How does a small helical protein get a grip on a surface made largely of polar loops? This site on a GOLD domain-containing protein from Pedobacter mixes acids, bases and exposed backbone with a few aromatic and aliphatic side chains, and any polar group that a binder covers must be compensated for the water it loses.

Target sequence: MRILRNILFLSFSIIMLSSCNPIGEKLAEISLEGDGIATVDNINLKKGDVISIWTKVIEKDDSYTSKSGIRYNIECNGKSILFDSLNVNITEHVINSKKLDDSYIQSSSEKDSTVYYTMHQYETESKKFTAPIDGKYSFDFKPKRNQGSSFQDTKLAVILRKP

Starting binder: LHFPPPIFEAAARLVREFAELAPRARDRAELRRLRRRALRGVRSSLERRGVSLDAIAREMRVVIRYINEIEDAL

Predicted structure:
Amino acid sequence: MRILRNILFLSFSIIMLSSCNPIGEKLAEISLEGDGIATVDNINLKKGDVISIWTKVIEKDDSYTSKSGIRYNIECNGKSILFDSLNVNITEHVINSKKLDDSYIQSSSEKDSTVYYTMHQYETESKKFTAPIDGKYSFDFKPKRNQGSSFQDTKLAVILRKP
Amino acid sequence: LHFPPPIFEAAARLVREFAELAPRARDRAELRRLRRRALRGVRSSLERRGVSLDAIAREMRVVIRYINEIEDAL
């Protein structure tokens, strides 16, 4: 009786944990702040494991003029197996949206004024990747930005999850 | 022809207005102002409806795709 109750409780707890995190376990988050390559190394996968690649976006209202993208390369055991682009503007899954109000001081020859603005943050599932073989994987990401001040208005990060 | 996903009706009206005005923009600065006006209008309309932030973010991504396709056709 007590052993069966404990087994049932453990099984129920496992089910509840799965329901509490339906988007999967976060393996990594890496910021794309610079123009360089951002790399996530040492991800051990078995053939058939799925990795969801999420884009985290933080942007000002008016930065919607940007046509940003992310180029990626996936290596397994040191060999490139996939090189492509993420479309950060097309997705069916959007989560963790936040509104971040902020301000800065704008100086002029006559006086300072406070400028208020809103930053919008969200995460979107941009790709599912299925490991074709067992191995040690690495993921390289590089932002593809249209030029101009809009880069300062949009910040990107990548989140890897295992569903 | 490819039909994009359904969008909120007020957003569709604002995107159509952008599509009518964008070819007449005199320079890139005017085009950016028209784009910003359309996108701010869509966000404001969604905020007035009281939908979730996730729903707003999703709709804004759809509208941006429409706007980008219109610009690419110019």

All structures and binding outcomes here are computed, and none is measured. Each step makes its replacements in the running best, initially the starting binder.

## Step 1: R65H

Binder Arg65, in helix 3, has no steady target contact. True or false: R65H would cost some predicted binding? False; it stays about the same. His65 rests against target Ile90, but binder Arg43 loses its salt bridge to target Asp61 and binder Arg61 leaves target Thr91, perhaps cancelling the gain. The running best is unchanged.

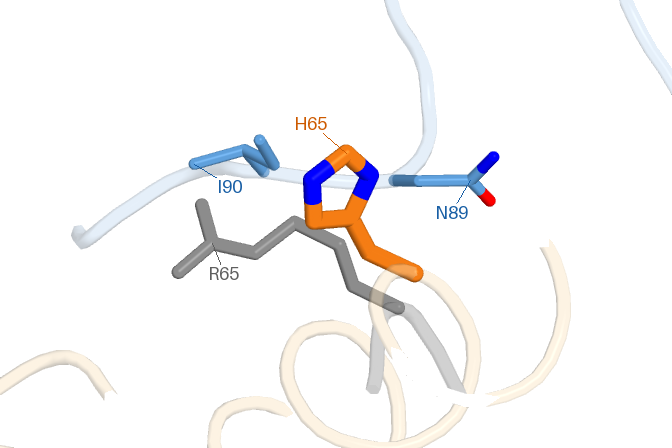
R65H beside target Asn89 and Ile90, with the old side chain gray, the new one orange and target residues blue. In every panel, a dashed line is a polar contact in that particular model; the discussion ignores those that don't recur across predictions.

## Step 2: L39S and E47N

In binder helix 2, Leu39 has no lasting contact and Glu47 only grazes target Lys99. Do L39S and E47N make a better or a worse binder? A far worse one, by prediction, with no reliable placement on the target. Such sparse contacts do not explain the loss, and neither replacement is kept.

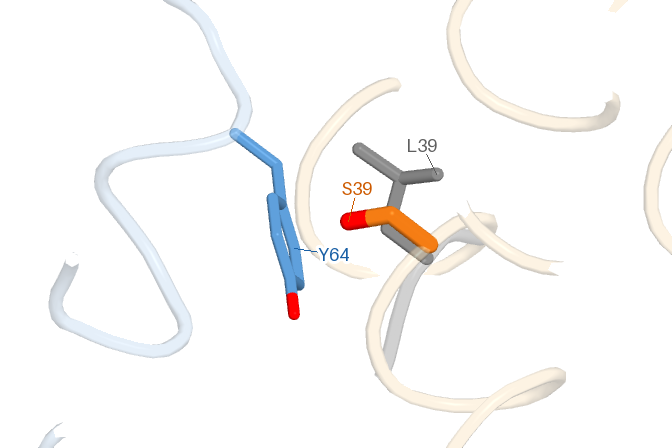
L39S near target Tyr64.

## Step 3: R35Y

Binder Arg35, in helix 2, hydrogen-bonds to the backbone of target Tyr64. Is R35Y worth synthesizing for tighter binding? No, predicted binding is far worse, and the complex is uncertain. A rigid ring probably cannot present a donor where flexible arginine does, so Arg35 stays.

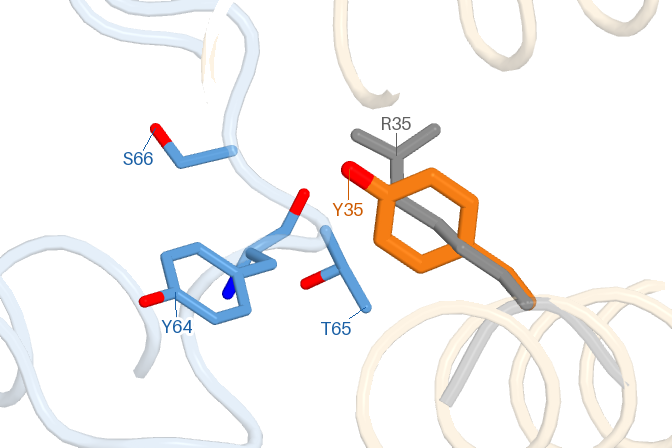
R35Y with target Tyr64, Thr65 and Ser66.

## Step 4: R61E

Binder Arg61, in helix 3, hydrogen-bonds to the backbone of target Val88 and lies against target Asn89, Thr91 and Tyr122. Is it true that R61E would impair modelled recognition? Yes, severely, and no dependable pose emerges. A carboxylate is probably costly to bury against these uncharged neighbours. It is discarded.

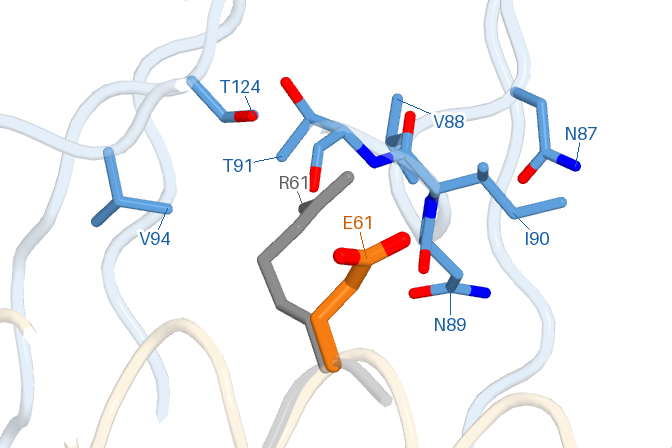
R61E with target Val88, Asn89 and Thr91.

## Step 5: D54E

Binder Asp54, in helix 3, nestles against target Val94 and Ile95, hydrogen-bonding to the backbone of target Asn96 and Ser97 and to the serine side chain. Are D54E and the running best predicted to bind about equally? No, the variant is far worse and has no trustworthy pose. The charge is the same, so the extra methylene likely overshoots a closely fitted loop. Asp54 remains.

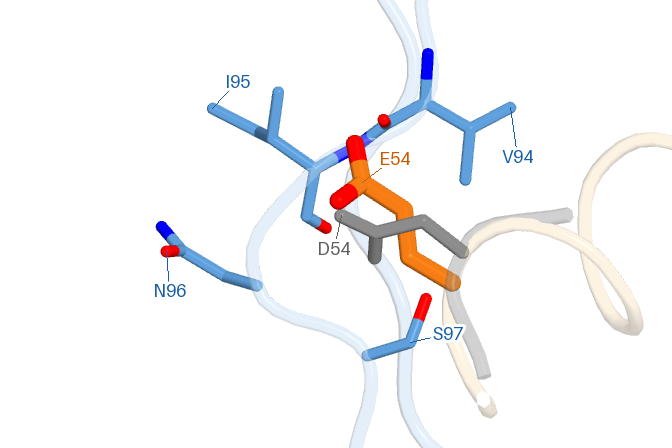
D54E at the target loop from Val94 to Ser97.

## Step 6: L53E and R65E

In binder helix 3, Leu53 leans on target Ser97, while Arg65 has no regular partner. Is the L53E, R65E variant predicted to bind worse than the running best? Yes, far worse, with its position unresolved. The combined shift toward negative charge may matter, but the two effects cannot be separated here. The pair is dropped.

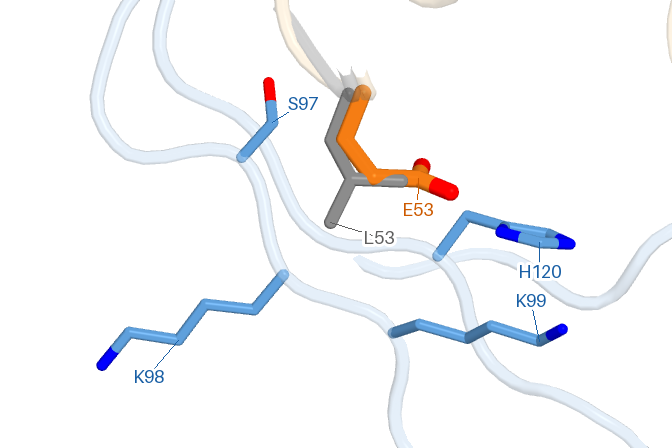
L53E with target Ser97, Lys98 and Lys99.

## Step 7: R58N and R61K

Binder Arg58, in helix 3, touches target Val94, and binder Arg61 meets target Val88, Asn89, Thr91 and Tyr122. True or false: R58N with R61K would cost predicted binding? True, a great deal, leaving no credible pose. Keeping a positive charge at binder position 61 is evidently not enough to preserve the pair's contribution, though either replacement could be responsible. Both are dropped.

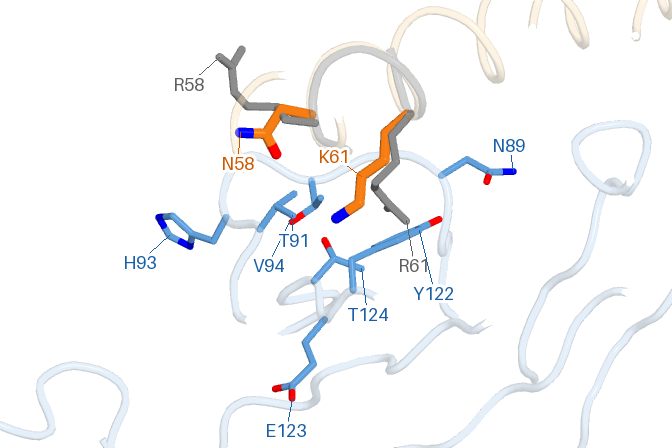
R58N and R61K with target Asn89, Thr91, Val94 and Tyr122.

## Step 8: R35S

Return to binder Arg35 and its bond to the backbone of target Tyr64. Does R35S make a better or a worse binder? The prediction is much worse, without a settled pose. Serine can donate a hydrogen bond but is probably too short to deliver this one, and it is not adopted.

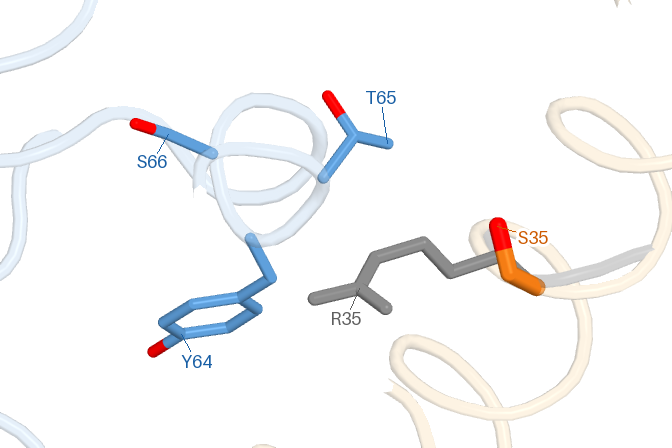
R35S with target Tyr64, Thr65 and Ser66.

## Step 9: L53V and A57G

In binder helix 3, Leu53 touches target Ser97 and Ala57 sits against target Tyr122. Is L53V with A57G worth making? No, expected binding falls steeply and the pose is in doubt. Both replacements remove carbon and favor a helix less, so either could loosen this region. Neither is retained.

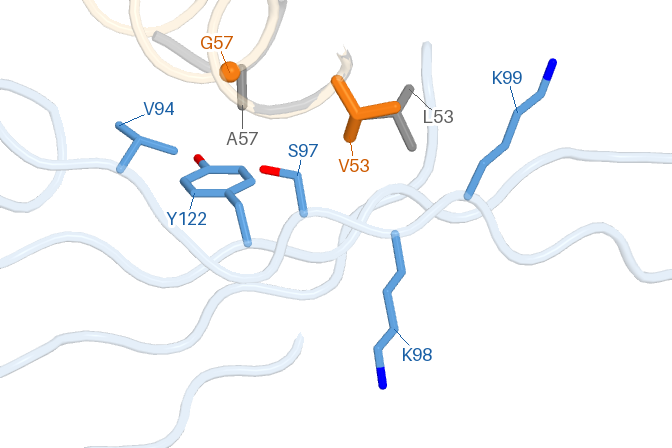
L53V and A57G with target Ser97 and Tyr122.

## Step 10: R61I

Binder Arg61 still bonds to the backbone of target Val88 and covers target Asn89, Thr91 and Tyr122. Would R61I impair modelled recognition? No, recognition improves. Ile61 keeps the packing on those last three residues, although the backbone bond goes, as does the salt bridge from binder Arg43 to target Asp61. The patch seems to reward nonpolar bulk that carries no charge to desolvate. R61I joins the running best.

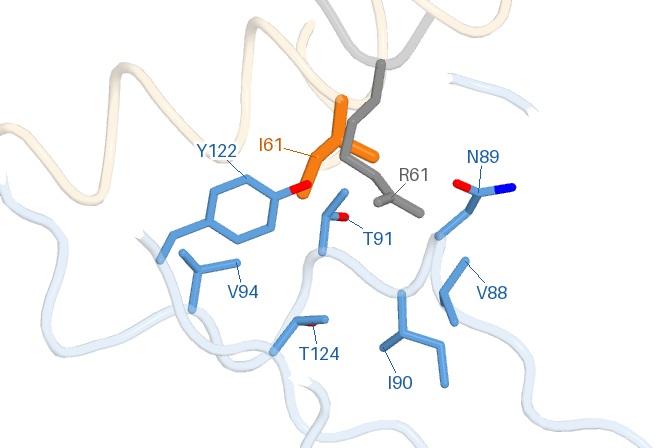
R61I with target Val88, Asn89, Thr91 and Tyr122.

## Step 11: M60K

Binder Met60, in helix 3, now rests on target Tyr64. Are M60K and the running best predicted to bind about equally? No, the variant binds worse. Lys60 forms a salt bridge with target Glu59 and bonds to the backbone of target Lys60, while binder Arg43 regains target Asp61 but loses its bond to target Tyr64. The new polar contacts may not repay desolvation and the lost ring contacts. Met60 stays.

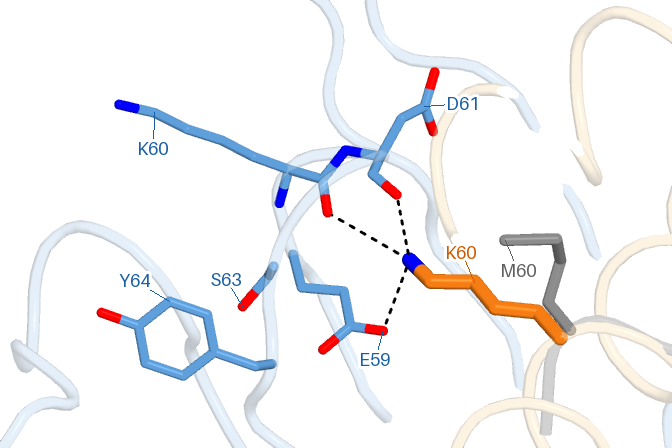
M60K with target Glu59, Lys60 and Tyr64.

## Step 12: R43D

Binder Arg43, in helix 2, hydrogen-bonds to target Tyr64 and His120 and lies against the histidine. Is R43D predicted to bind worse than the running best? Yes, far worse, with no convincing placement. Aspartate likely falls short of both partners while bringing negative charge near target Asp61. It is set aside.

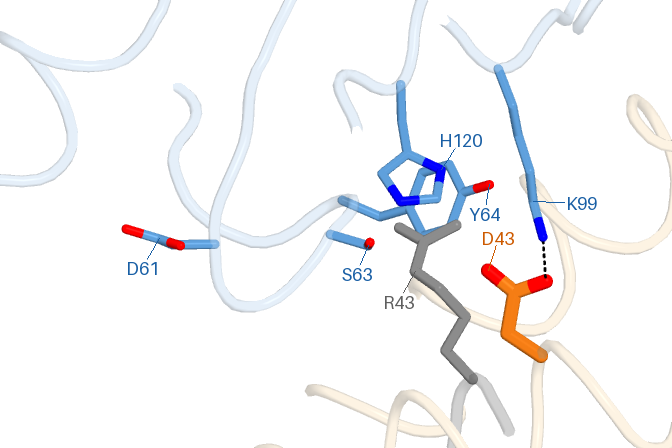
R43D with target Asp61, Tyr64 and His120.

## Step 13: A57L and N68F

In binder helix 3, Ala57 touches target Tyr122, and Asn68 touches target Ser66 and Lys67. True or false: A57L with N68F would cost predicted binding? True, heavily, and the pose becomes unreliable. Either larger side chain might crowd a close contact. The running best takes neither.

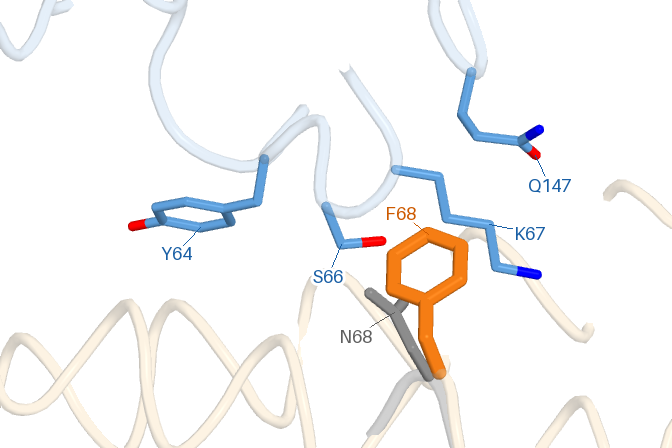
N68F with target Tyr64, Ser66 and Lys67.

## Step 14: R35F

Binder Arg35 now hydrogen-bonds to target Ser66 as well as the backbone of target Tyr64. Does R35F give a better or a worse binder? A far worse one, in the prediction. Phe35 packs against target Tyr64 but makes neither bond, and binder Arg43 and Met60 both lose that tyrosine. Together with the tyrosine and serine variants, this suggests a need for a long hydrogen-bond donor. Arg35 is kept.

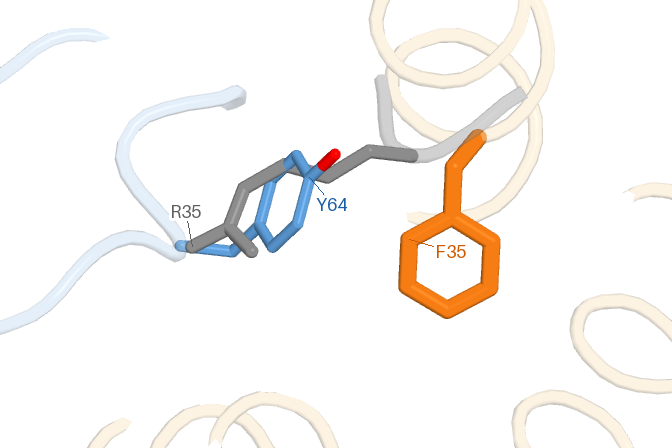
R35F beside target Tyr64.

## Step 15: R58Q and I61A

Binder Arg58 lies on target Thr91 and Val94, and binder Ile61 on target Asn89, Thr91 and Tyr122. Is R58Q with I61A worth synthesizing? No, it is expected to bind worse. The binder shifts: Gln58 keeps target Val94 and bonds to the backbone of target Glu92, while Ala61 scarcely reaches target Asn89. Lost bulk at position 61 is a plausible cause, though not an isolated one. Both are discarded.

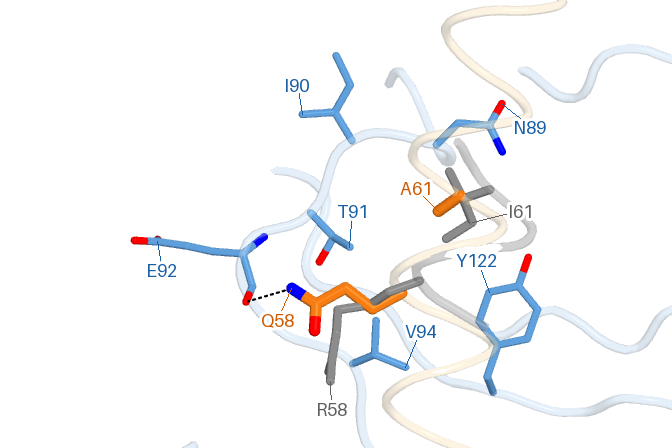
R58Q and I61A with target Asn89, Thr91, Glu92, Val94 and Tyr122.

## Step 16: D54N

Binder Asp54 still packs against target Val94 and Ile95 and hydrogen-bonds to target Asn96 and Ser97. Is it true that D54N would impair modelled recognition? Not true; it improves. Asn54 keeps the same contacts, suggesting that this loop needs aspartate's length but not its charge. Elsewhere, binder Arg35 gains bonds to the backbone of target Asp62 and Ser63, while binder Leu39, Arg43 and Met60 release target Tyr64. D54N is carried forward.

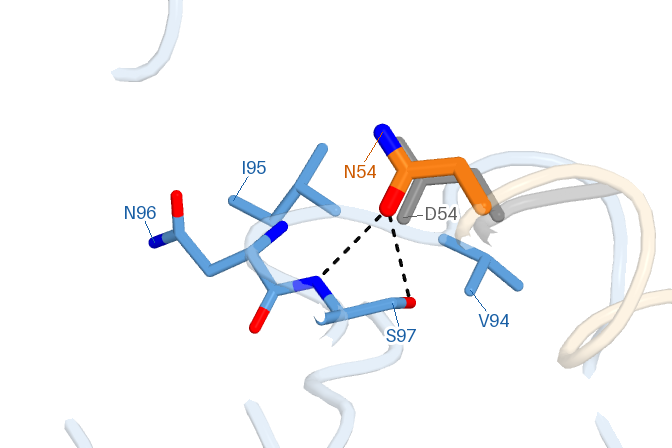
D54N with target Val94, Ile95, Asn96 and Ser97.

## Step 17: R40K

Binder Arg40, in helix 2, rests on target Asp61 and forms a salt bridge with it. Do R40K and the running best bind about equally in the prediction? No, the variant is worse. Lys40 merely brushes target Asp61 and Asp62, and binder Arg35 and Arg36 each lose a polar link to the latter. Arginine's longer, broader end probably holds this acidic loop better, and Arg40 remains.

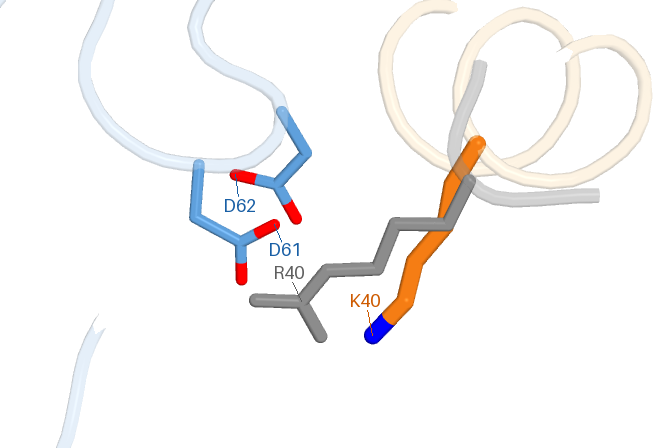
R40K with target Asp61 and Asp62.

## Step 18: L53E and I64K

In binder helix 3, Leu53 touches target Ser97, and Ile64 only skims target Glu59, Ser63 and Ser66. Is the L53E, I64K variant predicted to bind worse than the running best? No, it binds better. Glu53 still touches target Ser97. Lys64 forms a salt bridge with target Glu59, bonding also to the backbone of target Asp61 and Ser63 and to that serine's hydroxyl. Binder Arg40 lets go of target Asp61, and binder Arg43 of target Glu59. The lysine's network is an attractive explanation, but neither replacement is tested alone. Both are kept.

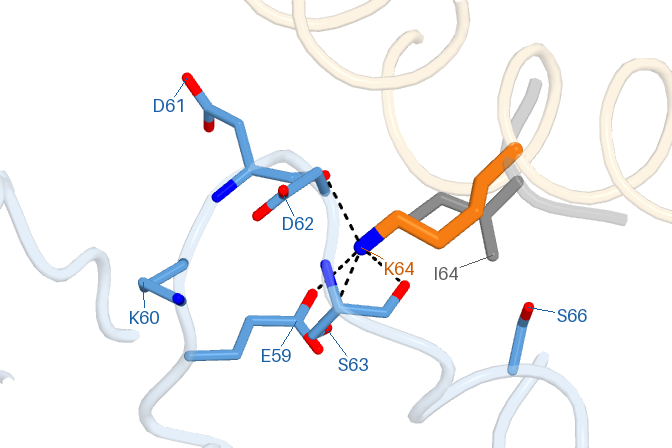
I64K with target Glu59, Asp61, Ser63 and Ser66.

## What the target asks of a binder

The best design carries L53E, D54N, R61I and I64K. It has a confidently modelled interface and is predicted to bind far better than the start.

Final binder: LHFPPPIFEAAARLVREFAELAPRARDRAELRRLRRRALRGVRSSLERRGVSENAIAREMIVVKRYINEIEDAL

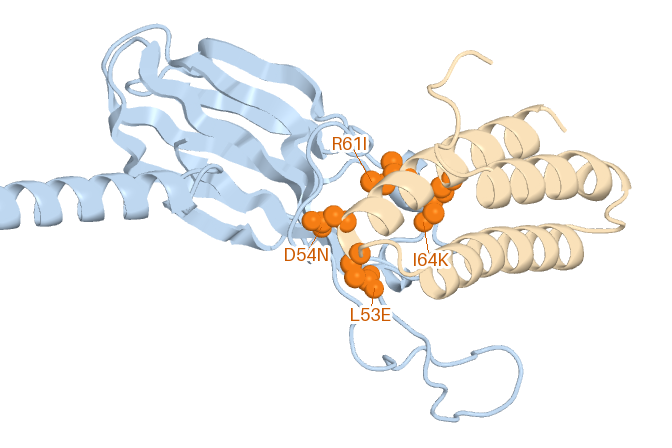
The final complex, with the target pale blue, the binder pale orange and side chains that differ from the start as orange spheres.

So what do the predictions favor? Along the target's acidic stretch, from Glu59 to Ser63, they favor long, positive hydrogen-bond donors: binder Arg35, Arg36 and Arg43, and probably Lys64. Arginine also beats lysine at binder position 40, although its salt bridge is absent from the final model. Against target Asn89, Thr91 and Tyr122, they favor nonpolar isoleucine at binder position 61, and at the target loop around Ser97, short, neutral asparagine at binder position 54.

They disfavor rings or serine at binder position 35, aspartate at 43, glutamate at 54 or 61, and lysine at 60, even though it makes a salt bridge. Alanine at binder position 57 looks safest left alone, though its alternatives appear only in paired replacements.